Researcher: The target is a putative pre-16S rRNA nuclease from unclassified Candidatus Melainabacteria.

Target sequence: MGSILSIDYGTKRIGLAISDPSRIFAFPCGVIQNKDLNNVLSYISKLVTDREIDLVIVGMPYNMNSDNGLRELKGEMAKTVEVFVKKLKEVIKVSVEIVDERLSSFAAEEKLKERGISLRDSKGFIDQEAARLLLEEFIQKIKET

Starting minibinder: SEALERLYERQARFFEQELEQFREQAPEMPEEAQEIELERYERAQEEFFERLERMLRRENGGGPFPLARRFRRRFLR

Predicted starting complex, target first:
Amino acid sequence: MGSILSIDYGTKRIGLAISDPSRIFAFPCGVIQNKDLNNVLSYISKLVTDREIDLVIVGMPYNMNSDNGLRELKGEMAKTVEVFVKKLKEVIKVSVEIVDERLSSFAAEEKLKERGISLRDSKGFIDQEAARLLLEEFIQKIKET
Amino acid sequence: SEALERLYERQARFFEQELEQFREQAPEMPEEAQEIELERYERAQEEFFERLERMLRRENGGGPFPLARRFRRRFLR
Repeated sequence: MGSILSIDYGTKRIGLAISDPSRIFAFPCGVIQNKDLNNVLSYISKLVTDREIDLVIVGMPYNMNSDNGLRELKGEMAKTVEVFVKKLKEVIKVSVEIVDERLSSFAAEEKLKERGISLRDSKGFIDQEAARLLLEEFIQKIKET
Repeated sequence: SEALERLYERQARFFEQELEQFREQAPEMPEEAQEIELERYERAQEEFFERLERMLRRENGGGPFPLARRFRRRFLR
């Protein structure tokens, strides 16, 4: 059983987080500038090999709106994530799961604000924390089964 | 046991990699982010040590824990 890689896919930046091999803890694992899909896929493929990752999870972003908590995934963003996951599956040999997540980026922002960290996060700390929170929630869910 | 030794070695390697990466990135991080990450690593190491001790106690019925001692020396004070 190896580590889990969590991906917070965004149009400008992609946040990464990784679990320990025992799948107990979640840690930030970097940020990729989302400018060239082939470079993104190469980076993730190398990371999967180098860090002995056995499972990749990819968060599906949601827009917050005023409609009673229901969220419709934007067709363009959902399609973009699905294309990314499809391409990623072509270059890595480990399982890739899409995980529905609400508020991960919002929760990351609030957590960092409480610690005084700037919202103008040029180093992707918000993106990494969102990926870490997604992973932490996933780990909790698999423990409960 | 051999299974517990493999678990220890994989986990130890993971923490070494994460701490090395953290040390390389820390000068470029906001001070608050550095504190959050360091605290997270320290807590994770302690919790894994406790988990390892419990597994070894179950397996050996309270016998000596050389793997736990190696982990403690390597990552805990």

All structures and binding effects here are predicted; none come from measurements.

Researcher: True or false: with R13I and F14M, the binder is predicted to bind less well than the reference, meaning the best design so far.

Modeller: True, by a wide margin. In the reference, binder Arg13 forms a salt bridge with target Glu52, and binder Phe14 packs against target Ile18, Ser19, Asp20, Pro21 and Phe27. The mutant has no reliable pose. Losing the charge, the ring or both could be responsible.

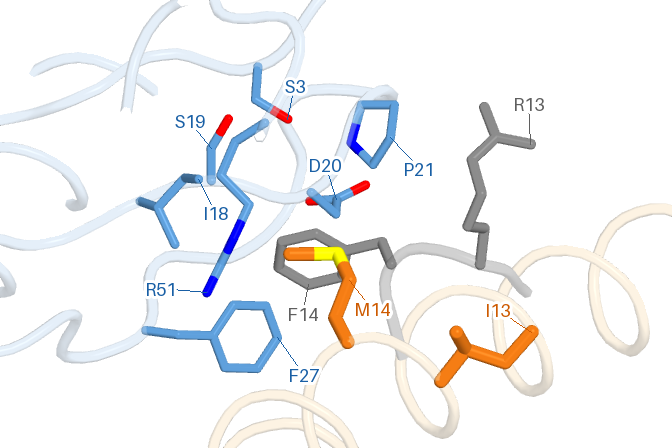
R13I and F14M near target Ile18, Pro21 and Phe27, with old side chains gray, new ones orange and target residues blue. The close-ups each come from a single predicted structure, whose polar contacts are dashed; a bond that most other predictions lack is treated as absent in the text.

Researcher: Identify the impact of R10M and Q11V on predicted binding strength.

Modeller: It drops sharply. Binder Arg10 hydrogen-bonds to the backbone of target Met1 and rests on Pro21, while binder Gln11 hydrogen-bonds to target Asp20 and Ser22. Neither new side chain can supply those bonds, which may be why no dependable pose emerges.

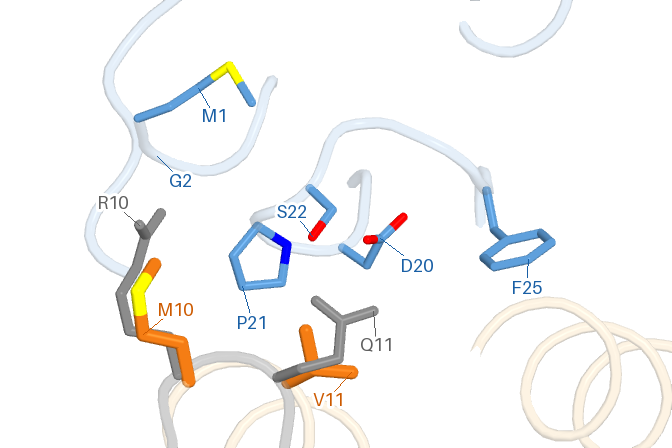
R10M and Q11V beside target Met1, Asp20, Pro21 and Ser22.

Researcher: Can you tell me how modelled binding shifts, if at all, with I36G and R40D?

Modeller: It shifts far downward, and the pose becomes uncertain. On the binder's second helix, Ile36 packs against target Arg115, and Arg40 pairs with target Glu129 while touching Phe27 and Arg132. Glycine removes a side chain and tends to loosen helices, and aspartate could repel Glu129. Either might do the damage.

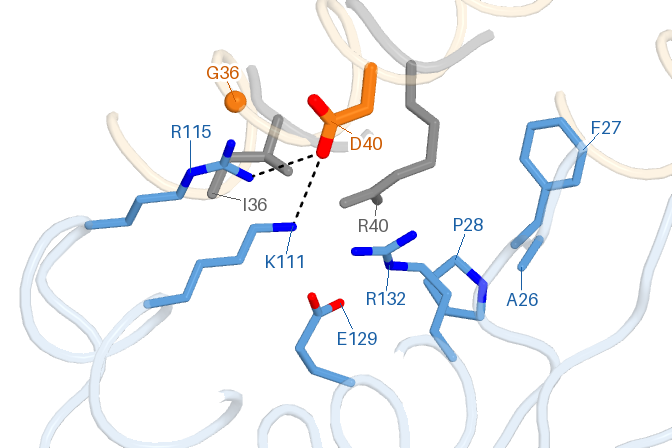
I36G and R40D with target Phe27, Arg115, Glu129 and Arg132.

Researcher: How does R40Y compare with the reference in predicted affinity?

Modeller: It falls short, with no trustworthy pose. Tyrosine offers packing surface and removes the positive charge next to target Arg132, but it cannot form the salt bridge to Glu129. I infer that the bridge outweighs that nearby repulsion.

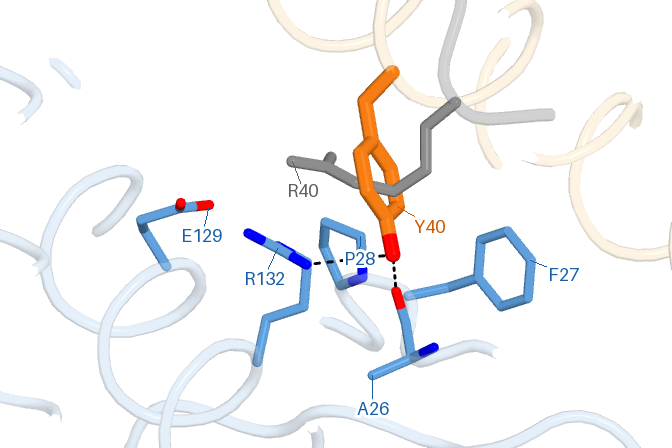
R40Y near target Phe27, Glu129 and Arg132.

Researcher: True or false: F14Q lowers the expected affinity.

Modeller: True, and the binder's placement becomes unclear. This replacement isolates binder Phe14, on the first helix. A flexible, polar glutamine is probably a poor substitute for a ring lying across target residues 18 to 21 and Phe27.

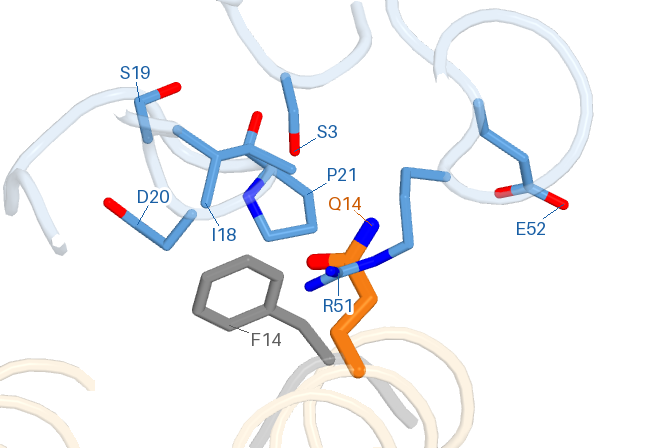
F14Q laid onto the earlier design's pose, near target Ile18, Ser19, Asp20 and Pro21.

Researcher: What do Y41H and E47W do to computed binding strength?

Modeller: It is about the same, so the reference stays. Binder His41 packs on target Phe27 as the tyrosine does. Binder Trp47 keeps the glutamate's contact with target Phe25 and also reaches Ile24, but the binder's Arg51 loses Ile24. Binder Gln11 picks up target Pro21. The larger ring seems to redistribute packing without a net gain.

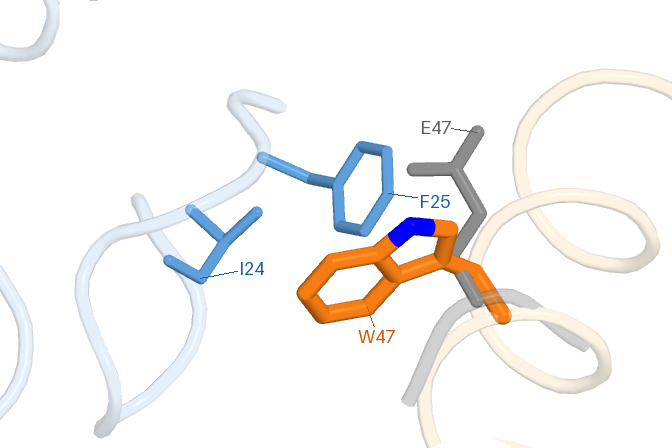
E47W beside target Ile24 and Phe25.

Researcher: Which way, if either, does predicted binding move with F14S and I36R?

Modeller: Steeply down, with no settled pose. Serine is too small to cover the target patch under binder Phe14, and the new arginine puts a positive charge where binder Ile36 meets target Arg115. Both are plausible causes.

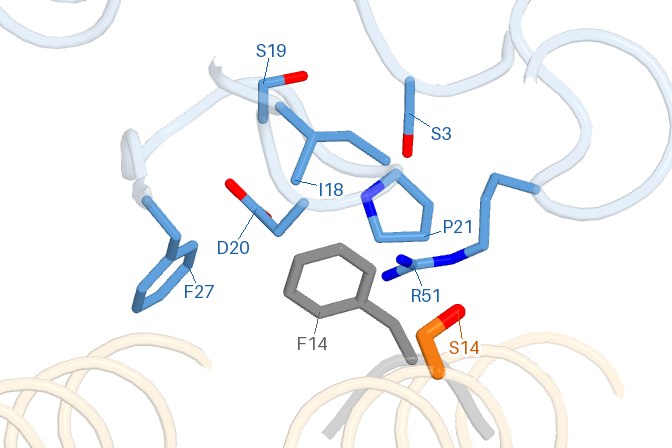
F14S laid onto the earlier design's pose, near target Ile18, Pro21 and Phe27.

Researcher: I would like to know how the mutant with F14K and A44Y compares in modelled affinity.

Modeller: It falls far short and has no credible pose. Lysine brings a charge to the surface that binder Phe14 covers. Binder Ala44 sits against target Phe25 and Phe27, where tyrosine may be too bulky, though the pair doesn't separate these effects.

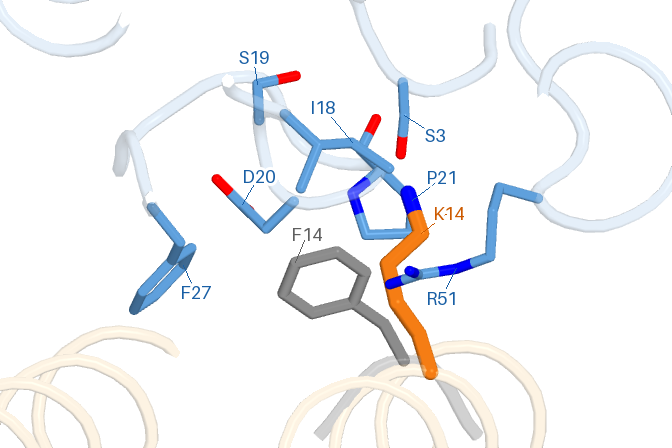
F14K laid onto the earlier design's pose, near target Ile18, Asp20, Pro21 and Phe27.

Researcher: True or false: with E16D and E37F, the binder is expected to lose affinity.

Modeller: False; it is predicted to bind better, and this mutant becomes the reference. Binder position 16 has no steady target contact either way. Binder Glu37 packs on target Pro28, whereas Phe37 only grazes target Phe27. Elsewhere, binder Gln17 gains packing on target Arg51 and binder Glu18 on Phe27. Meanwhile binder Arg40 and Tyr41 lose Phe27, and Glu32 loses target Ile117. These mixed changes don't clearly explain the gain.

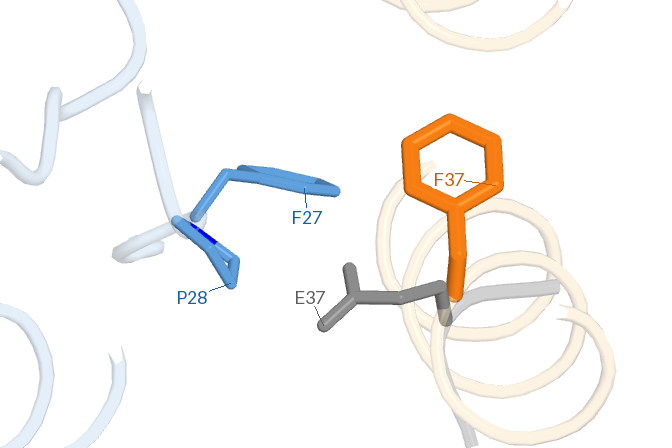
E37F near target Phe27 and Pro28.

Researcher: Identify the effect of E18Q on computed binding strength.

Modeller: It increases, and E18Q is carried forward. Binder position 18 stays against target Phe27, while its salt bridge to target Arg51 becomes a hydrogen bond. A neutral amide may be easier to bury beside that ring than a charge. Binder Gln21 also gains a hydrogen bond to the backbone of target Pro28, Phe37 settles onto target Phe27, and Glu32 regains target Ile117. A salt bridge between binder Glu28 and target Lys123 is lost.

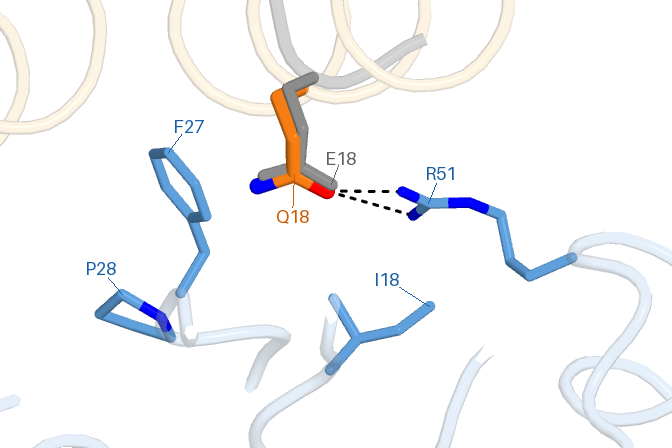
E18Q among target Ile18, Phe27, Pro28 and Arg51.

Researcher: How does predicted binding shift, if at all, with Q11K and A44K?

Modeller: It shifts far downward, leaving no reliable pose. Lysine might suit target Asp20 by charge, but it cannot both donate and accept hydrogen bonds as binder Gln11 can beside Asp20 and Ser22. At binder position 44, it pushes a long, charged chain toward target Phe25 and Phe27. The blame could lie with either.

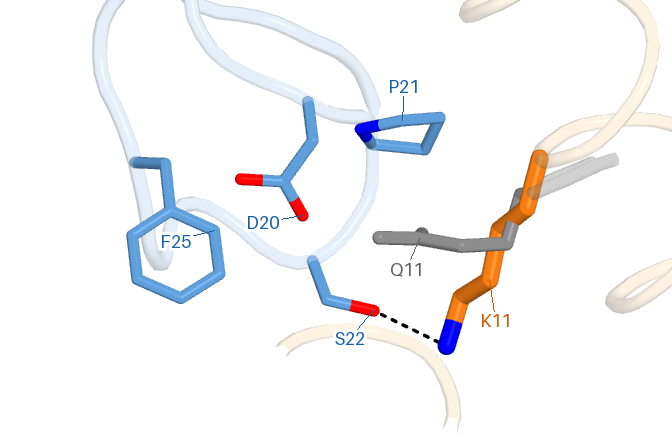
Q11K beside target Asp20, Pro21 and Ser22.

Researcher: Where does the mutant with F14R and E47I stand in expected affinity?

Modeller: Far below the reference, with its placement unresolved. Binder Glu47 packs on target Phe25, which isoleucine could in principle do too. I suspect the loss of binder Phe14 more, since replacing it alone already lowers predicted binding.

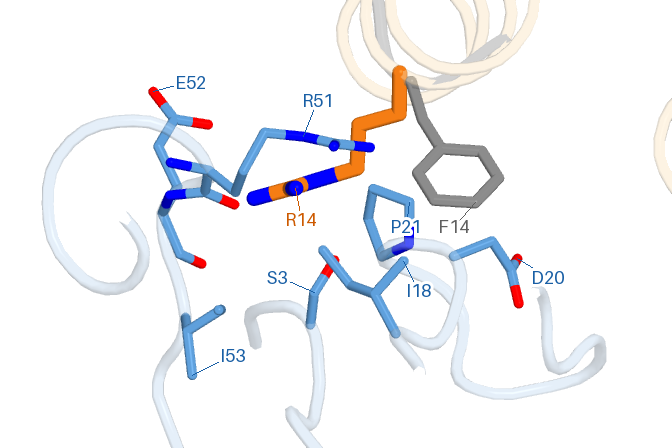
F14R laid onto the earlier design's pose, near target Ile18, Asp20, Pro21 and Arg51.

Researcher: True or false: L7Q with A33V weakens modelled binding.

Modeller: False; it is predicted to bind about as well, and neither replacement is kept. Binder Leu7 only brushes target Ser22, and glutamine hydrogen-bonds to it. Binder Ala33 hardly reaches target Ile117, while valine packs on both Ile117 and Phe125. The added contacts bring no clear benefit, perhaps because they lie at the margins of the interface.

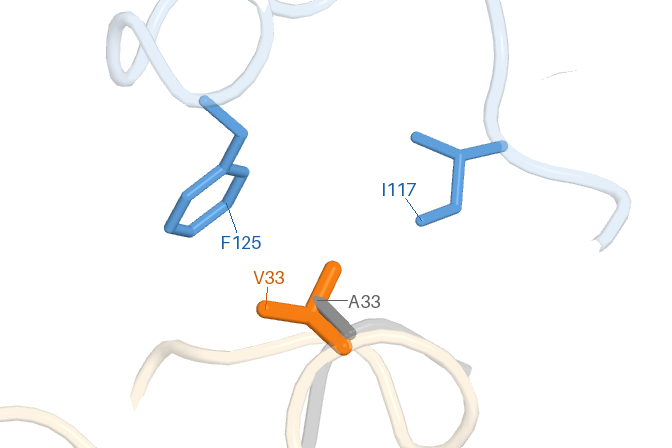
A33V beside target Ile117 and Phe125.

Researcher: What is the impact of R40A on predicted binding strength?

Modeller: It decreases. The binder loses its salt bridge to target Glu129 and its packing on Arg132, and the alanine just skims target Phe27. Binder Gln18 gains a hydrogen bond to the backbone of target Pro28, apparently too little to compensate. As with tyrosine, removing the like charge near Arg132 doesn't seem to repay the lost bridge.

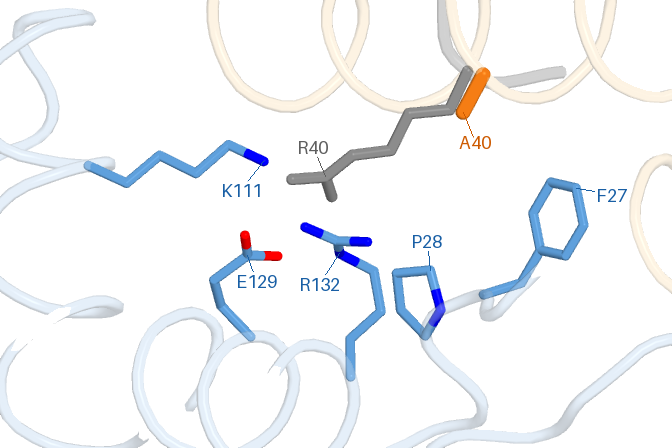
R40A near target Phe27, Glu129 and Arg132.

Researcher: And how does computed binding shift when R40A is combined with A44I?

Modeller: It shifts far downward. Binder Ala40 has no steady contact, while Ile44 still packs on target Phe25 and Phe27. Binder Phe37 loses target Phe27 as binder Phe15 gains it. Binder Gln21 moves its hydrogen bond from the backbone of target Pro28 to that of Cys29, and Gln18 bonds to Pro28. The drop exceeds that of R40A alone, so isoleucine appears to add a cost, perhaps by wedging the helix out of place.

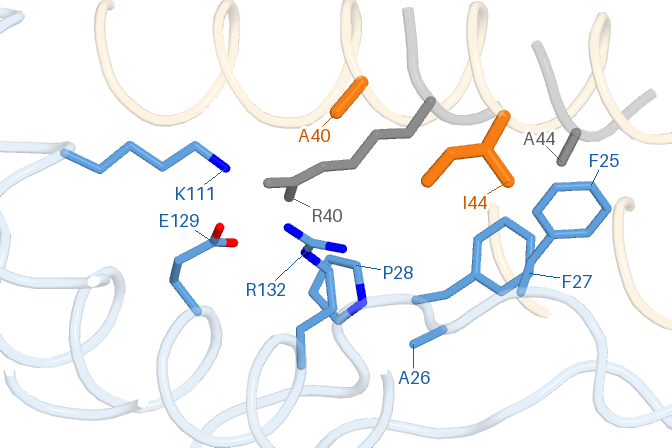
R40A and A44I with target Phe25, Phe27, Glu129 and Arg132.

Researcher: How does Q25H compare with the reference in predicted affinity?

Modeller: It matches closely and is not kept. Binder Gln25 makes only glancing contact with target Gly30, and histidine makes no lasting contact, so there seems little to lose here.

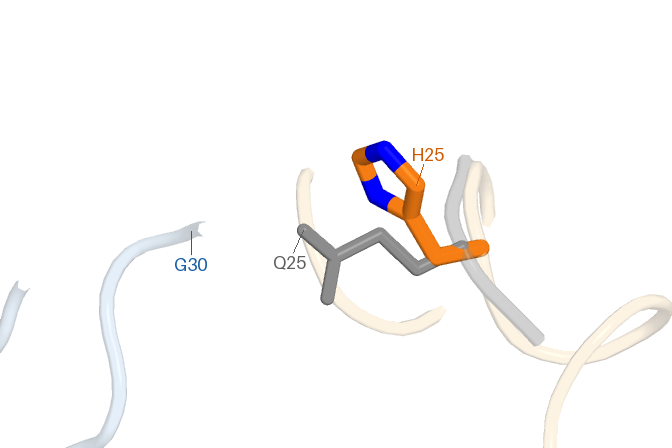
Q25H near target Gly30.

Researcher: True or false: with Q21L and Q45L, the binder is expected to bind less well.

Modeller: False; predicted binding improves, and both are kept. Binder Leu21 retains the glutamine's packing on target Cys29 but gives up the hydrogen bond to the Pro28 backbone, which binder Gln18 takes over. Binder Gln11 gains a bond to the backbone of target Ser22, and binder Phe15 packs on target Phe25. Binder position 45 has no steady target contact before or after. Leucine may suit Cys29 or stabilise the helices, but neither replacement can be credited alone.

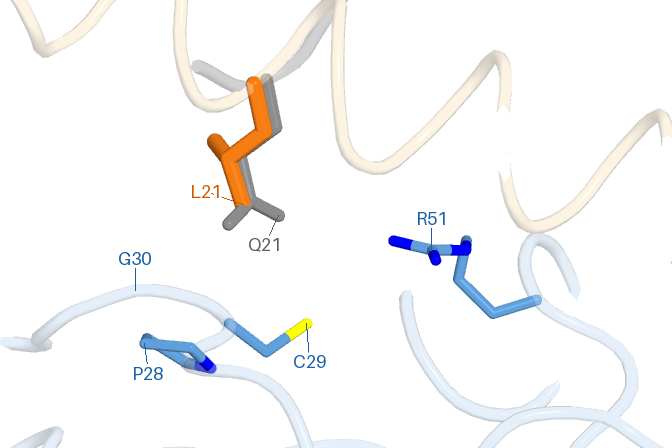
Q21L near target Pro28, Cys29 and Gly30.

Researcher: Which design is best overall?

Modeller: The one carrying E16D, E18Q, Q21L, E37F and Q45L. It is predicted to bind far better than the start, with a confidently modelled interface.

Final sequence: SEALERLYERQARFFDQQLELFREQAPEMPEEAQEIFLERYERALEEFFERLERMLRRENGGGPFPLARRFRRRFLR

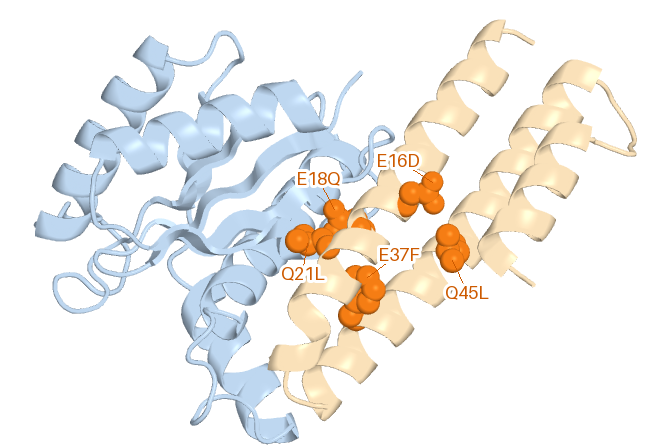
The final complex, with the target pale blue, the binder pale orange and side chains that differ from the start as orange spheres.

Researcher: What does this target want from a binder?

Modeller: The predictions favor nonpolar packing around target Phe25 and Phe27, bordered by specific polar contacts. On the binder's first helix, they favor Phe14 across target residues 18 to 21 and a neutral Gln18 that reaches Phe27, Arg51 and the Pro28 backbone. On the second, they favor Arg40 for target Glu129 and a small Ala44 against the two rings.

Evidence from paired replacements is less certain. It supports keeping binder Arg10, Gln11 and Arg13 for their polar partners, Ile36 against target Arg115, Leu21 against Cys29 and Phe37 against Phe27. Binder positions 7, 25, 33, 41 and 47 appear tolerant of the replacements tried, though extra contacts there bring no predicted gain.

The predictions argue against giving up the ring at binder position 14, removing the positive charge at 40, or adding bulk at 44.